Side-chain swaps in an antibody Fv against an ABC transporter domain

The target is an ABC transporter domain-containing protein from Euteleostomi: MGELTPVNGIRHAHRNLKIGYFSQHHVDQLDLNVCSIELLLNKFPGRNEEEYRHQLGGYGITGELATRPVASLSGGQKSRVAFAQMTMPW

The starting Fv, numbered sequentially along each chain, is: VH: QVQLQQPGTDLVKPGASVKLSCKASGYNFNKLLIHWVKQRPGQGLEWIGNILPGDGFVNQNEKFKNKATLTVDKSSSTAYMHLSSLTSEDSAVYYCAIDLSYSLYWGQGTTLTVSS VL: DIVMTQSQKFMSTSVGDRVSVTCKASQNILNNLAWYQQKPGQSPKALIYSASTRYSGVPDRFTGSGSGTDFTLTISDVQSEDLTEYFCEQDFDDPLTFGGGTKLEIK

Modelled complex:
Amino acid sequence: MGELTPVNGIRHAHRNLKIGYFSQHHVDQLDLNVCSIELLLNKFPGRNEEEYRHQLGGYGITGELATRPVASLSGGQKSRVAFAQMTMPW
Amino acid sequence: QVQLQQPGTDLVKPGASVKLSCKASGYNFNKLLIHWVKQRPGQGLEWIGNILPGDGFVNQNEKFKNKATLTVDKSSSTAYMHLSSLTSEDSAVYYCAIDLSYSLYWGQGTTLTVSS
Amino acid sequence: DIVMTQSQKFMSTSVGDRVSVTCKASQNILNNLAWYQQKPGQSPKALIYSASTRYSGVPDRFTGSGSGTDFTLTISDVQSEDLTEYFCEQDFDDPLTFGGGTKLEIK
Repeated sequence: MGELTPVNGIRHAHRNLKIGYFSQHHVDQLDLNVCSIELLLNKFPGRNEEEYRHQLGGYGITGELATRPVASLSGGQKSRVAFAQMTMPW
Repeated sequence: QVQLQQPGTDLVKPGASVKLSCKASGYNFNKLLIHWVKQRPGQGLEWIGNILPGDGFVNQNEKFKNKATLTVDKSSSTAYMHLSSLTSEDSAVYYCAIDLSYSLYWGQGTTLTVSS
Repeated sequence: DIVMTQSQKFMSTSVGDRVSVTCKASQNILNNLAWYQQKPGQSPKALIYSASTRYSGVPDRFTGSGSGTDFTLTISDVQSEDLTEYFCEQDFDDPLTFGGGTKLEIK
């Protein structure tokens, strides 16, 4: 039984050149000075930490990855943080 | 002008430990990840891990968690990798590299020889 | 770990030819792929990042293409200094991993 995940859905859309350009633009706009949880909190205030962790976990940003500085993440990990931010339900 | 200075060679005996250095200049040392990579002849490249000098955060390949320890000295802008319990399998060129977000800028490497 | 496979360890070519080096990822890595050149006795030099973007100062004859799992470095108008080793690297997820390398040799 296939399960649609945010990473899987974005991966398929990434084959579209316009979508790939868009996600790279969003990576360039990330605040590197904070962790991923704080990044989401600052942009989408009013939720508890577990909700931000759930969103990031859908993109494979789990455990200590979610709490270490975005500057310490690889380019691929940064890309997935950007996707989590772009797709946050609000 | 970004520079990474590594000693060219080091010769050590099996069972010993060594501390490899990587002196950085020409950029804000605290802001960019420094990676360490092992290259054995004919066996390609293995990522050992990285460190963010500003806060000392270390991300390390599980394969090397009991072999390598990554540290920095911010006052001298120098990154260090300590290798323990050396065997012939540790004979390699060890590179430090600066993470420029999507690619690495490499030092010249230190050739470590572990021989009795 | 994400396995990066360069299926040909050696490729024969001639100065002036067009040659393509391939790299395959064991899973979708989007465009999170870099290409490096390494001459004997030297450290690696970045050529391409984000699968297709040339690093500053890299000649136009080097082009990167592909996404997902299949990536290609194409060298048009091969020069004598290009007859060396090339490897890919993924930065999608930890641990960072490298292809085994492809050495271009004179035919």

All structures and effects described here are model predictions, and none has been tested by experiment.

The first trial swaps N to H at VH position 59, in CDR-H2. The model suggests that this lowers affinity. N59 lies against target R68 and hydrogen bonds to it, whereas the histidine variant has no reliable pose. The larger ring may be unable to reproduce the amide's bonding geometry. The starting design remains the parent, the best design so far.

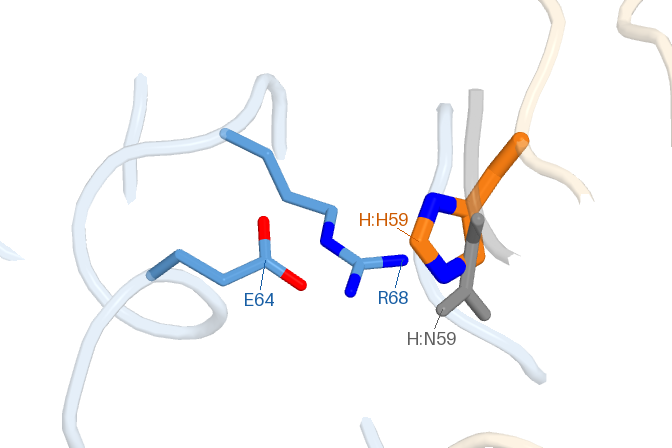
VH N59H near target E64 and R68, with the old side chain gray, the new one orange and target residues blue. Here and below, any dashes link polar atoms that lie close in one sampled model; the description keeps to bonds found in a majority of the models.

The next trial swaps F to Q at VH position 57. With glutamine in place, the binder is predicted to underperform the parent. The phenylalanine ring rests on target R68 and S72, and a flexible amide is plausibly a poor substitute for that flat surface. The model cannot place the variant with confidence, and F57 stays.

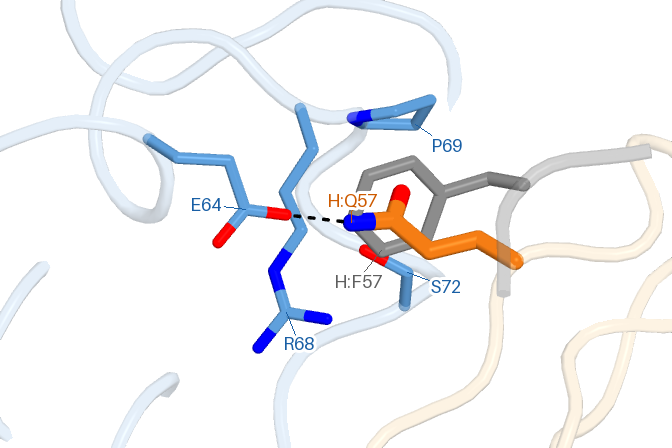
VH F57Q with target E64, R68, P69 and S72.

Swapping L to S at VH position 33, in CDR-H1, is predicted to give a poorer binder. L33 packs against target S72, while the serine variant finds no dependable pose. Serine is probably too short and polar to fill the same space, and the leucine is kept.

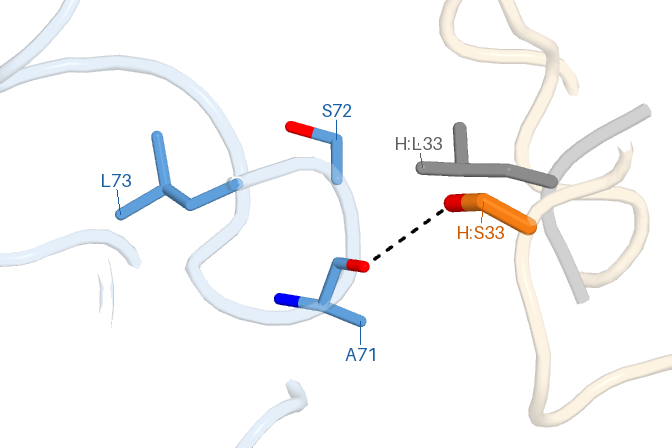
VH L33S with target A71, S72 and L73.

In CDR-H3, the swap is S to L at VH position 101. The model suggests that affinity falls. S101 only grazes target G75, and with leucine the binding pose becomes uncertain. There may be little room for a branched side chain so near the target helix. The parent is unchanged.

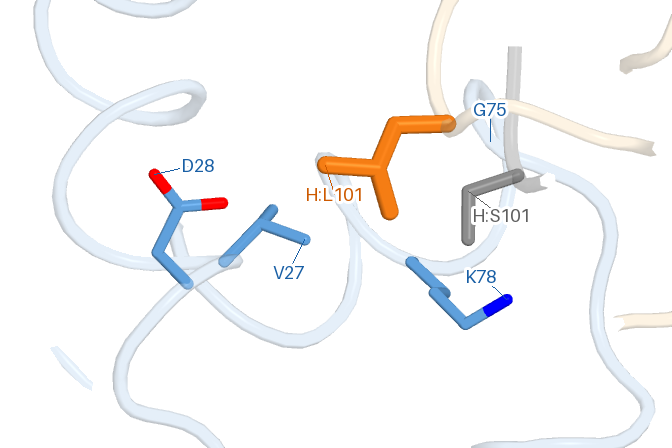
VH S101L with target V27, D28, G75 and K78.

The next trial combines P to A at VH position 53 with N to H at VL position 32. With both in place, the binder is predicted to outperform the parent. Neither residue at VH 53 makes a steady target contact. VL H32 packs on target G76, as the asparagine did, and the pose shifts. A ring may sit well on the backbone that glycine leaves exposed, and removing proline may relax CDR-H2, but this trial cannot separate the effects. Both swaps pass into the new parent.

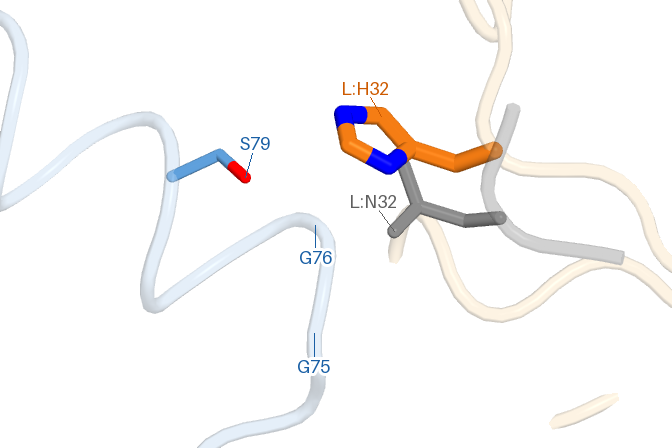
VL N32H with target G75, G76 and S79.

Another pair follows, L to N at VH position 33 and F to D at VH position 57. Together they are predicted to make a much poorer binder. In the parent, L33 meets target S72, and F57 now covers R68, P69 and S72. The variant has no trustworthy pose. Aspartate might seem a natural partner for R68, but the pair strips nonpolar surface from around S72. Neither swap can be blamed alone, and both are dropped.

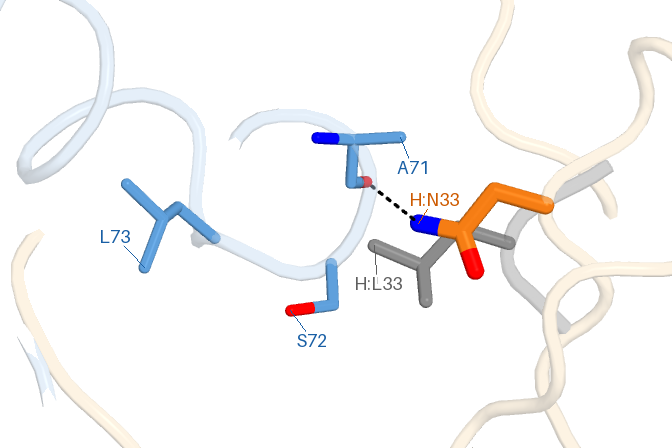
VH L33N with target A71, S72 and L73.

The following trial swaps L to Y at VH position 33. The model suggests that this leaves affinity far lower. Leucine's packing on target S72 gives way to a complex that cannot be placed reliably. Since serine also scores below leucine in predicted binding, the site seems to need a particular size, which tyrosine probably exceeds. L33 stays.

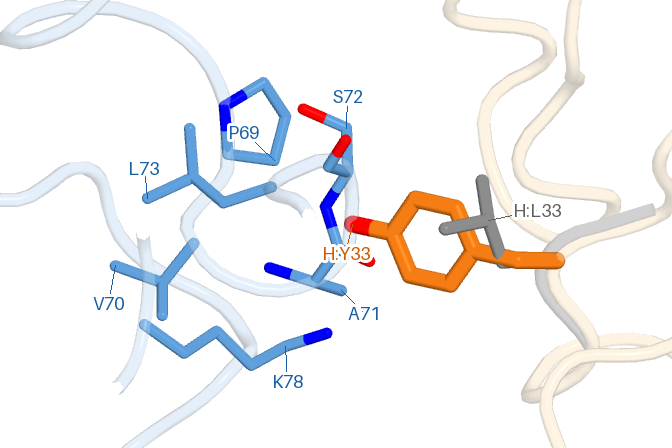
VH L33Y, laid onto the parent's pose, with target P69, V70, A71, S72, L73 and K78.

With a swap of F to S at VH position 57, the binder is predicted to roughly match the parent. The ring's contacts with target R68, P69 and S72 disappear, serine makes no steady replacement, and the pose shifts. The ring is therefore not indispensable. The shift may compensate in a way that glutamine does not allow, though the contacts do not show how. The parent keeps F57.

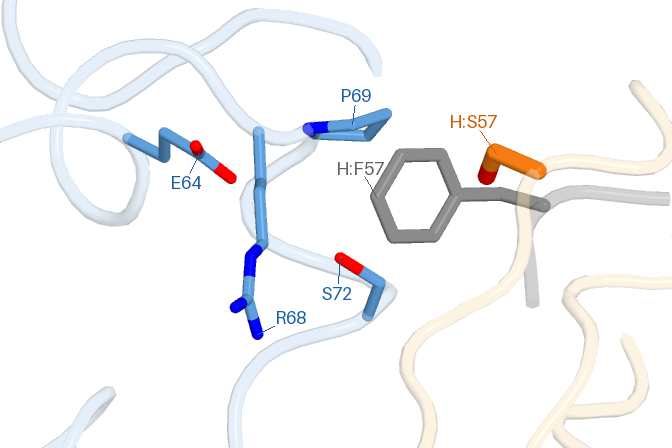
VH F57S with target E64, R68, P69 and S72.

Against the parent, swapping L to F at VH position 33 is predicted to give a far poorer binder. Once more, a convincing pose is lost along with the leucine that packs on target S72. Phenylalanine lacks tyrosine's hydroxyl, so the bulk and rigidity of the ring are the likelier trouble in both. The swap is discarded.

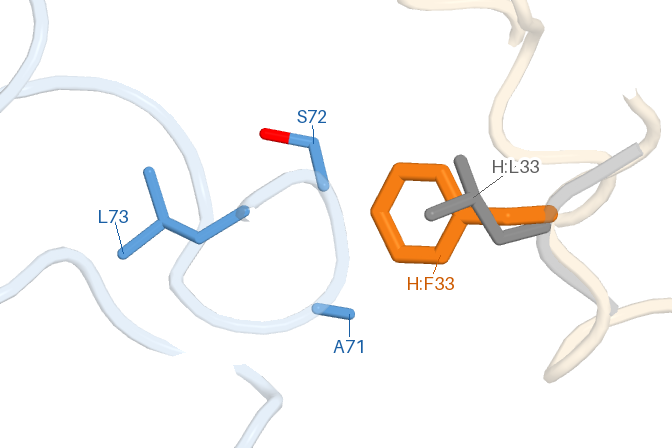
VH L33F, laid onto the parent's pose, with target A71, S72 and L73.

The next swap is Y to L at VH position 102. The model suggests that affinity stays about where it was. Y102 packs on target Q24 and V27 and hydrogen bonds to D28 and the Q24 backbone. Leucine cannot make those bonds, but it packs on Q24 and G75 in a shifted pose. The new packing may offset the loss, especially as exposed hydrogen bonds compete with water and often contribute little. Y102 is retained.

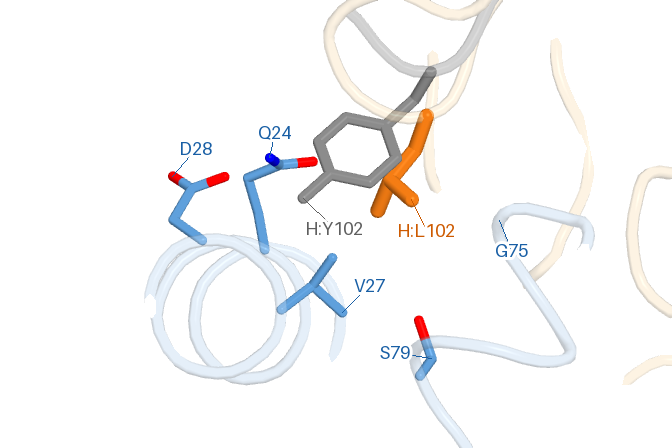
VH Y102L with target Q24, V27, D28, G75 and S79.

With a swap of G to R at VH position 54, the binder is predicted to outperform the parent. Glycine has no steady contact here. Arginine reaches a target loop, hydrogen bonding to the backbone of target L32 and to target N33. Its length and hydrogen-bond donors appear to extend the interface without giving up existing contacts. This variant becomes the parent.

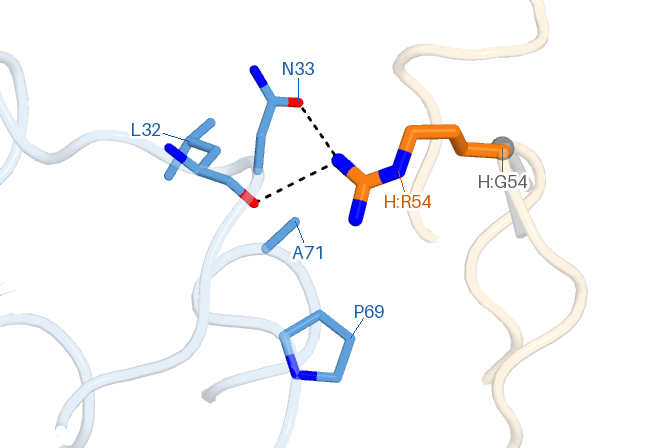
VH G54R with target L32, N33, P69 and A71.

On this background, swapping F to Q at VH position 57 is predicted to yield a poorer binder. Glutamine holds on to target P69 but loses the ring's packing on R68 and S72. Lost coverage cannot be the whole explanation, since serine is tolerated in an earlier parent. Perhaps glutamine takes up space without packing as well as the ring. F57 stays.

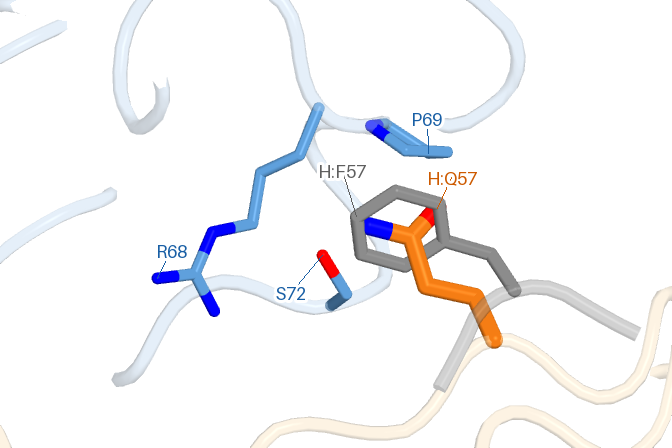
VH F57Q with target R68, P69 and S72.

In CDR-L2, the swap is S to N at VL position 50. The model suggests that affinity is essentially unchanged. Serine only brushes target Q24, and asparagine has no steady contact, so little seems to be at stake. The parent keeps S50.

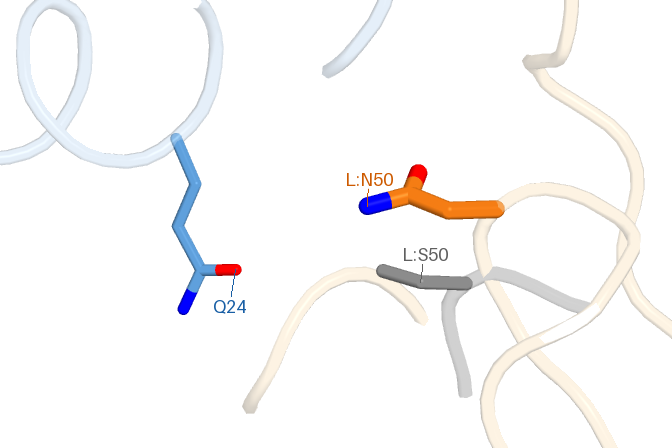
VL S50N with target Q24.

With a swap of Y to Q at VL position 55, the binder is predicted to outperform the parent. Neither side chain makes a steady contact with the target. Elsewhere, VL D91 gains a hydrogen bond to the backbone of target G75. The effect may be indirect, through a small adjustment of the loops, but local contacts do not explain it. Q55 is carried forward.

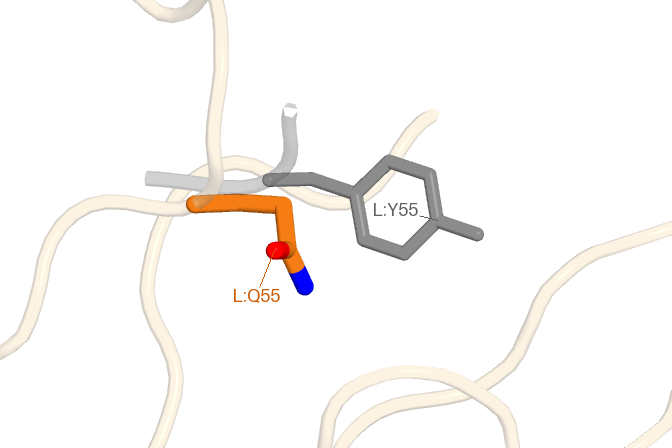
VL Y55Q, with no target residue close enough to be drawn.

Against this parent, swapping H back to N at VL position 32 is predicted to leave a far poorer binder. Both residues pack on target G76, but the pose shifts. VL D91 loses its hydrogen bonds to the backbone of G75 and G76, and VH L52 loses its packing on P69. VH Y102 gains contacts with target V27 and the Q24 backbone, and VL Y49 bonds to Q24, evidently without making up the difference. Histidine seems to hold the binder where D91 can engage the helix. This supports a role for H32 in the earlier paired swap, while the share of VH A53 remains unknown. H32 stays.

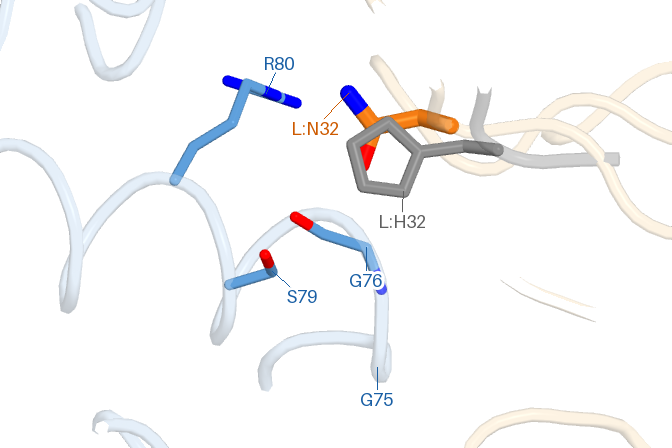
VL H32N with target G75, G76, S79 and R80.

The best design overall carries P to A at position 53 and G to R at position 54 in VH, with N to H at position 32 and Y to Q at position 55 in VL. It is predicted to bind far better than the starting design, with a confidently modelled interface.

Its sequence is: VH: QVQLQQPGTDLVKPGASVKLSCKASGYNFNKLLIHWVKQRPGQGLEWIGNILARDGFVNQNEKFKNKATLTVDKSSSTAYMHLSSLTSEDSAVYYCAIDLSYSLYWGQGTTLTVSS VL: DIVMTQSQKFMSTSVGDRVSVTCKASQNILNHLAWYQQKPGQSPKALIYSASTRQSGVPDRFTGSGSGTDFTLTISDVQSEDLTEYFCEQDFDDPLTFGGGTKLEIK

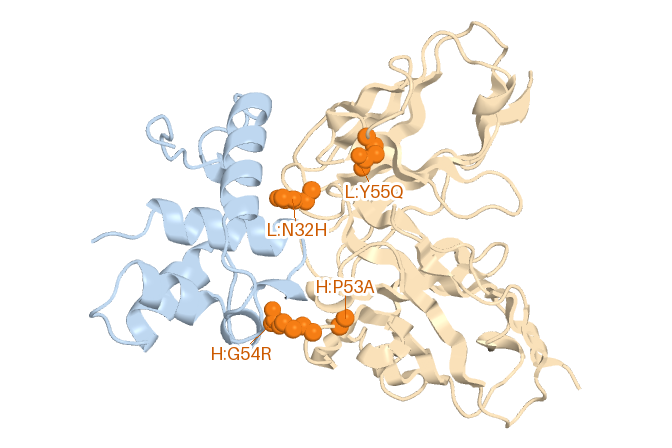
The whole final complex, with the target pale blue, the binder pale orange and the side chains that differ from the start as orange spheres.

The predictions favor a binder that grips the target from R68 to R80. On the VL side, histidine at position 32 lies on target G76, while D91 and F92 make backbone-mediated hydrogen bonds with S74, G75, G76 and R80. Acidic D93 and D94 form salt bridges with R80 and R68, respectively, and both bond to Q77, although positions 91 to 94 are never varied.

On the VH side, the predictions favor leucine at position 33 against target S72, asparagine at 59 against R68, and arginine at 54 reaching target L32 and N33. L52 and F57 supply nonpolar packing around P69, though serine is tolerated at 57, as is leucine in place of Y102. Away from the target, glutamine is preferred to tyrosine at VL 55. The choices to avoid are aromatic or small polar residues at VH 33, glutamine at VH 57, histidine at VH 59, leucine at VH 101 and asparagine at VL 32.